User: What surface does this nanobody cover on its target, the protein component of bacterial ribonuclease P?

Target: MLPRGNRLTSKRDFERVKQKGTLFNKGSIGLSVYNRGDQKPTRVGIIVSLKVSKKAVDRNKIKRMIRESIRRKLDSFKKGYDIVFLTKTSIIDKDSKSVDGNIANLLERGGLVEK

Starting nanobody: QVQLQESGGGLVQAGGSLRLSCAASGRTDSVATMGWFRQAPGKEREFVTAINLWLGSTNYADSVKGRFTISRDNAKNTAYLQMNSLKPEDTAVYYCAGTNRLVLTSRSQVNYWGQGTQVTVSS

Model: It covers the end of a helix, around target K18 and Q19, and neighbouring strands carrying L23, I29 and L86. Numbering runs sequentially along each chain, with no antibody scheme. All structures and outcomes here come from computation, not experiment.

User: What happens with A to P at position 32 and W to D at position 54?

Model: Binder A32, in CDR1, rests on target L23, while W54, in CDR2, lies across L23, N25, I29, G30, L86, T87 and K88. The design scores far below the start, with no reliable pose. Putting a charge on this partly hydrophobic patch is a plausible cause, though proline could also distort CDR1.

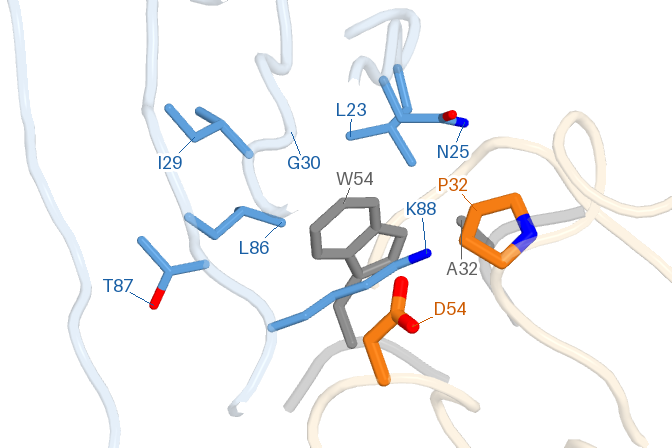
W to D at position 54 and A to P at position 32, overlaid on the earlier pose near target L23, I29 and L86, with old side chains gray, new ones orange and target residues blue. Dashes in these pictures mark polar contacts in a single prediction; the text counts only contacts that most of the models share.

User: And D to N at position 29, W to F at position 54 and V to D at position 103?

Model: Binder D29 has a backbone hydrogen bond to target N25, W54 covers the strand patch, and V103, in CDR3, touches Q19. The combination is predicted to be very damaging, leaving no dependable placement. The smaller ring may cover too little, but the other changes could equally be responsible.

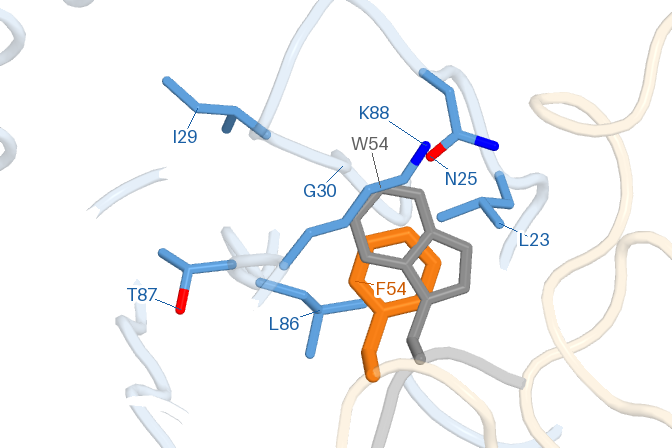
W to F at position 54, with target L23, N25, I29 and L86.

User: What about L to I at position 102 and V to T at position 103?

Model: In CDR3, L102 hydrogen-bonds to target K18, backbone to backbone, and packs against K18, L23 and L86, while V103 meets Q19. The pair is predicted to be tolerated, scoring level with the start, which remains the running best. I102 keeps the bond and trades L23 for target S32, and T103 adds its own backbone bond to K18. Position 102 stays hydrophobic, which probably helps preserve the fit.

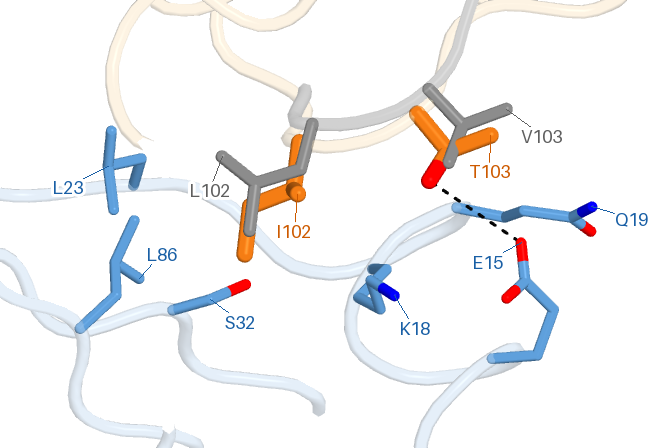
L to I at position 102 and V to T at position 103, with target K18, Q19 and L86.

User: How about G to S at position 56, R to G at position 101 and L to R at position 102?

Model: Binder G56 grazes target K51, R101 brushes Q19 through G21, and L102 sits against K18, L23 and L86. This design comes out far behind in the prediction and finds no convincing pose. Arginine beside K18 may be repelled, and glycine may loosen CDR3, but neither effect is isolated.

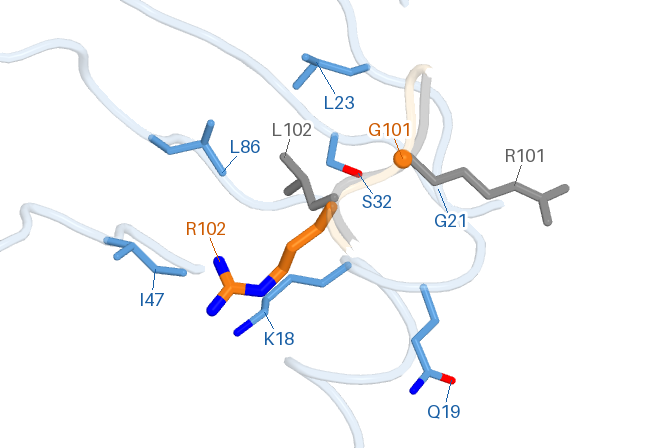
L to R at position 102 and R to G at position 101, overlaid on the earlier pose near target K18, L23 and L86.

User: What of L to M at position 55 and N to L at position 100?

Model: Both make only light contact, binder L55 with target I47 and K51, and N100 with T22 and L23. The design scores below the start. M55 reaches I47 and bonds through its backbone to K51, while L100 makes a backbone bond with L23. These added contacts do not explain the decline.

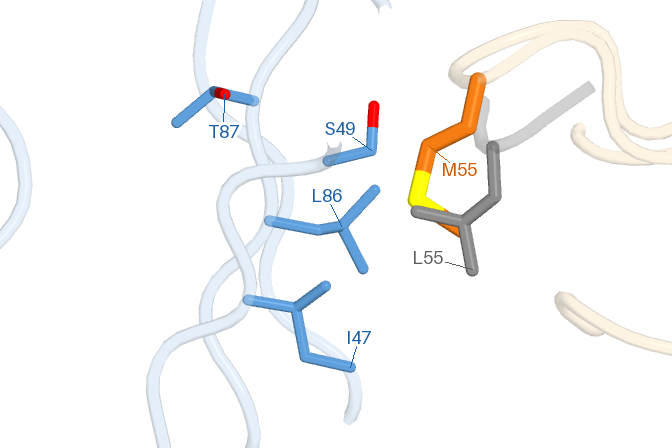
L to M at position 55, with target I47, S49 and L86.

User: And V to L at position 103 with Q to Y at position 109?

Model: Binder V103 packs against target Q19, which Q109 only skims. The pair comes out ahead in the prediction and becomes the running best. L103 contacts K18 and Q19 and bonds to the K18 backbone, Y109 lies on Q19 and K20, and binder R101 and L55 also gain packing. Covering the carbon stretches of those long polar side chains probably helps, though neither change can take sole credit.

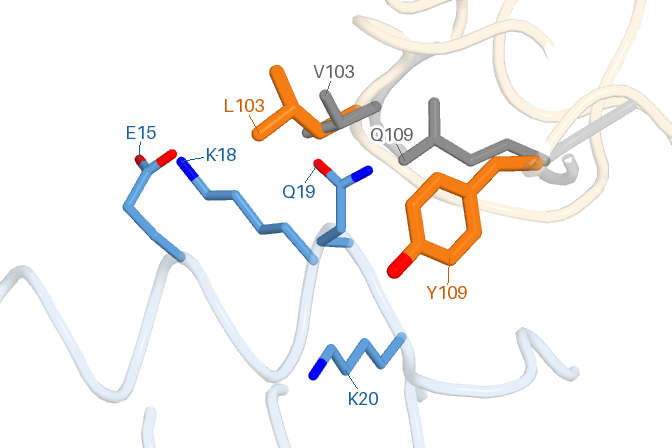
V to L at position 103 and Q to Y at position 109, with target K18, Q19 and K20.

User: From there, what do L to Q at position 102 and L to T at position 103 do?

Model: Both leucines bond to the backbone of target K18 and pack around it, with L102 also reaching L23 and L86, and L103 reaching Q19. The design scores far below the running best, without a trustworthy pose. Threonine at 103 is tolerated alongside I102, so suspicion falls more on the polar glutamine.

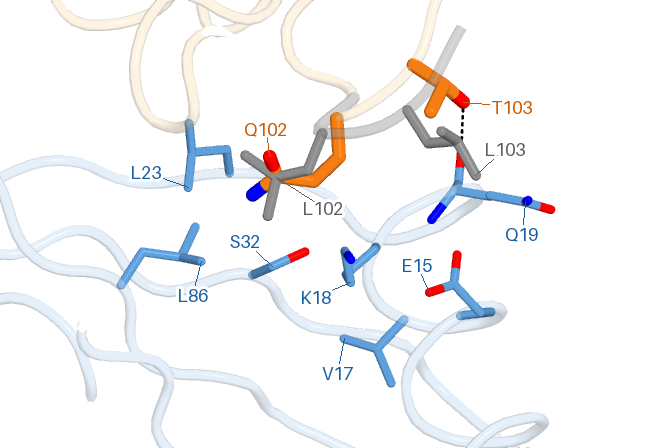
L to Q at position 102 and L to T at position 103, with target K18, Q19 and L86.

User: What about L to I at position 55 and N to D at position 100?

Model: Binder L55 now rests on target I47 and L86, and N100 grazes G21 and L23. These changes are predicted to be damaging. I55 keeps I47 but exchanges L86 for S49, and D100 hardly reaches L23. Lost hydrophobic packing or an unpaired charge could be the cost.

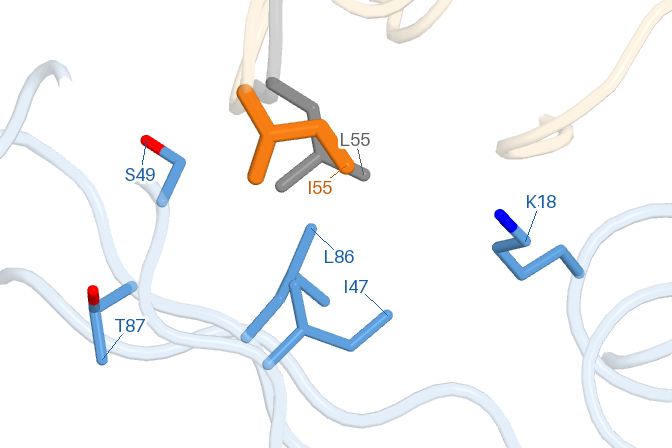
L to I at position 55, with target I47, S49 and L86.

User: And W to Y at position 54 with Y to D at position 109?

Model: Binder W54 spans the strand patch, and Y109 covers target Q19 and K20. The prediction puts this design far behind, with no settled pose. Tyrosine may not fill the space left by tryptophan, but the change at 109 clouds that reading.

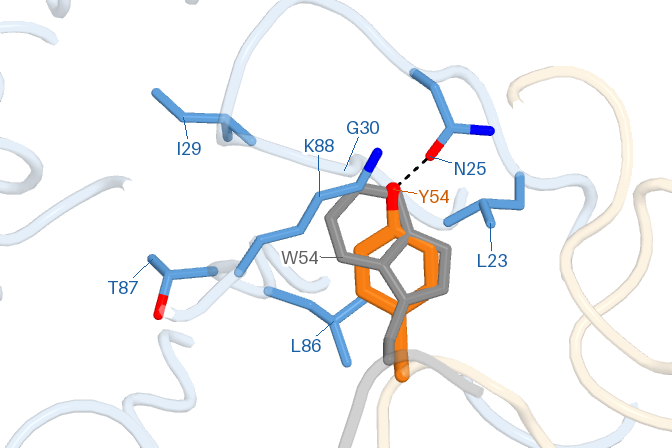
W to Y at position 54, with target L23, I29 and L86.

User: What does W to A at position 54 do alone?

Model: The tryptophan reaches from target L23 and N25 across to K88. Replacing it is predicted to be severely damaging, and no credible pose remains. This single change suggests that the broad ring anchors the nanobody, since a methyl group cannot cover the same surface.

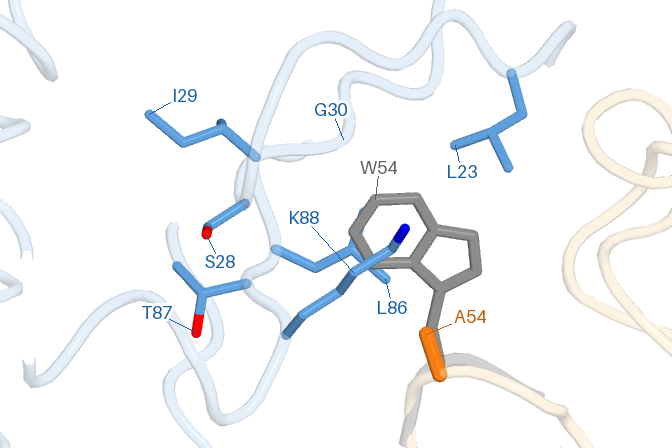
W to A at position 54, overlaid on the earlier pose near target I29, L86 and K88.

User: And Y to H at position 109?

Model: Binder Y109 lies against target Q19 and K20. The design scores below the running best. H109 makes no lasting contact, and binder R101 loses its hold on Q19 and K20. Histidine apparently offers neither tyrosine's packing nor a substitute interaction.

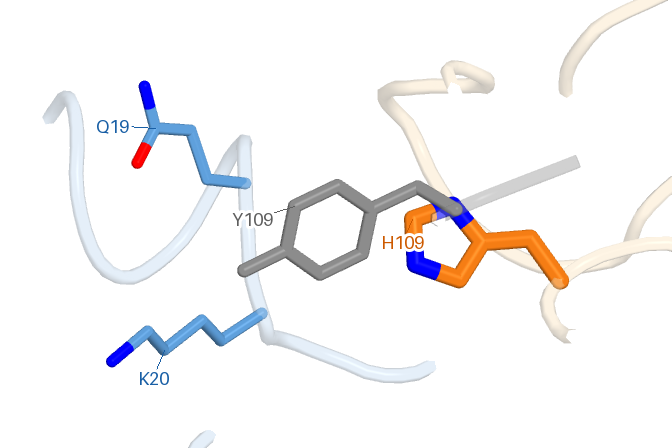
Y to H at position 109, with target Q19 and K20.

User: How does A to N at position 32 fare?

Model: In the running best, binder A32 only brushes target L23. The change is predicted to be strongly advantageous and is carried forward. N32 packs against L23 and hydrogen-bonds to its backbone, so its amide probably satisfies an exposed strand edge, which alanine's side chain cannot do. Binder W54 also leaves L23 and bonds to the G27 backbone, while L55 lets go of I47 and L86.

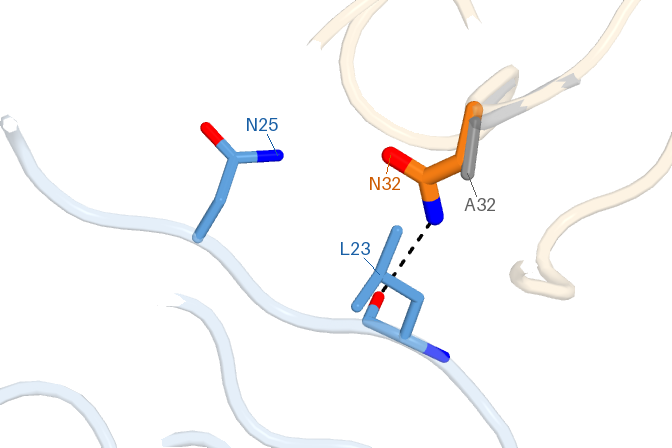
A to N at position 32, with the old binder overlaid on the new pose beside target L23 and N25.

User: What about N to S at position 52 and L to R at position 102?

Model: Binder N52, in CDR2, grazes target L23, and L102 packs against K18 and L23. The design comes out far behind in the prediction. S52 has no consistent contact, R102 puts positive charge beside K18, and binder L103 and Y109 lose packing on the helix. Repulsion is the likely reason, although the serine may contribute.

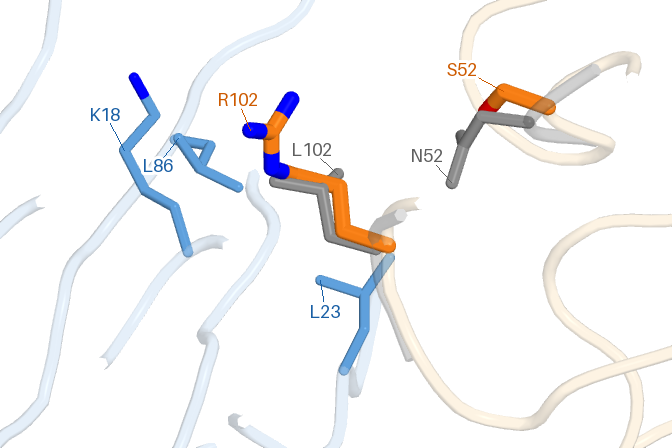
L to R at position 102 and N to S at position 52, with target K18, L23 and L86.

User: And N to Q at position 52 with R to S at position 101?

Model: Binder N52 just reaches target L23, while R101 lies on K20 and bonds to its backbone. The pair is predicted to be tolerated, with no net gain, so the running best stands. Q52 has no regular contact, S101 bonds to the backbone of Q19 and G21, and both CDR3 leucines bond to K18. Binder W54 loses its G27 bond and N100 its packing on T22, so gains and losses may cancel.

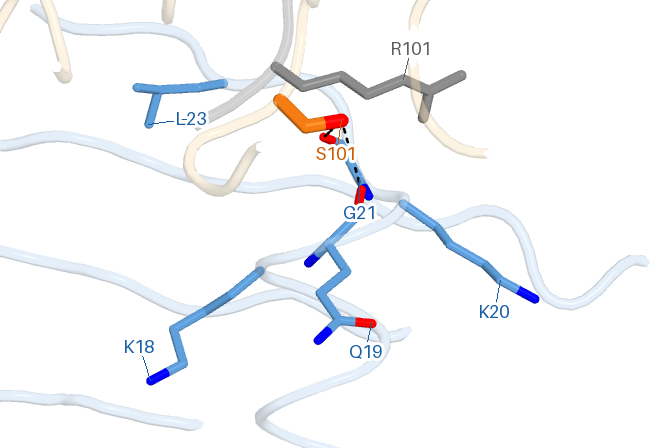
R to S at position 101, with target Q19, K20 and G21.

User: What if N to Q at position 52 and R to S at position 101 come with Y to Q at position 109?

Model: Binder N52 and R101 start as just described, and Y109 packs against target K20. This design scores above the running best and replaces it. S101 again bonds to Q19 and G21, and Q109 now bonds to the Q19 backbone. Since the other two changes are neutral together, glutamine makes the difference in this setting, perhaps because its flexible amide suits the rearranged contacts better than a ring.

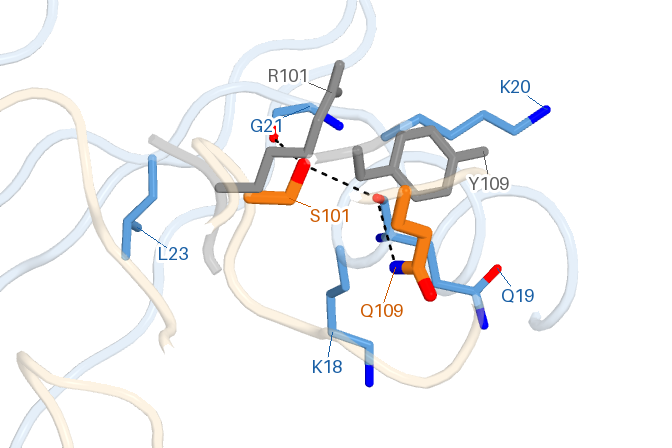
R to S at position 101 and Y to Q at position 109, with target Q19, K20 and G21.

User: And L to I at position 55, L to G at position 102 and L to Q at position 103?

Model: Binder L55 now touches target K88, while L102 and L103 pack around K18 and bond to its backbone. The design scores far below the running best and cannot be placed reliably. Stripping hydrophobic cover from the helix is a likely cause, though the three changes cannot be separated.

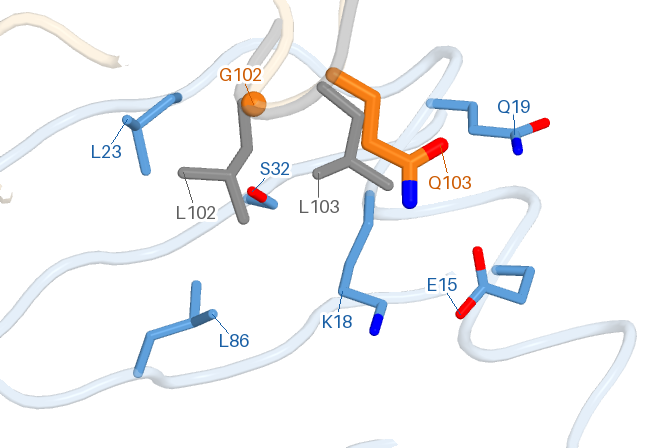
L to G at position 102 and L to Q at position 103, overlaid on the earlier pose near target K18, Q19 and L23.

User: Which design is best overall?

Model: The one carrying N32, Q52, S101 and L103, with position 109 back at its original glutamine. It comes out far ahead of the start in the prediction, with a confidently modelled interface.

Final nanobody: QVQLQESGGGLVQAGGSLRLSCAASGRTDSVNTMGWFRQAPGKEREFVTAIQLWLGSTNYADSVKGRFTISRDNAKNTAYLQMNSLKPEDTAVYYCAGTNSLLLTSRSQVNYWGQGTQVTVSS

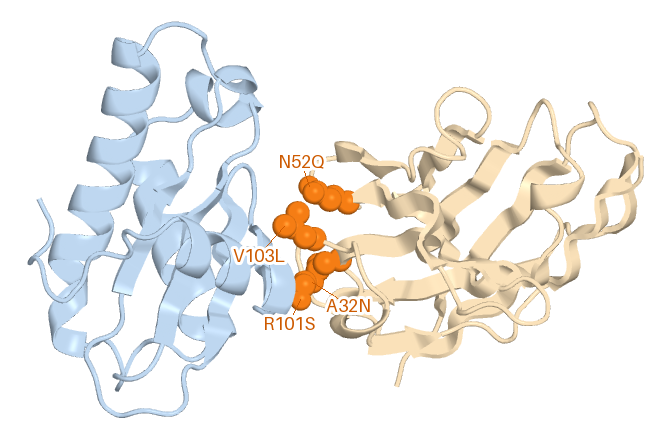
The whole final complex, with the target pale blue, the binder pale orange and side chains that differ from the start as orange spheres.

User: What does this target want from a binder?

Model: The predictions favor tryptophan at binder position 54, spread over target I29, G30 and L86 through K88, and a hydrophobic residue at 102 against K18, with leucine at 103 beside it. They also favor hydrogen bonds to exposed target backbone: asparagine at 32 for L23, and serine at 101 together with glutamine at 109 around Q19 and G21. The CDR3 backbone adds bonds to K18 and L23.

They disfavor shrinking W54 and, in the setting tried, histidine at 109. Arginine, glutamine or glycine at 102 also look best avoided, as does replacing L55 or N100, although those changes appear only in combinations.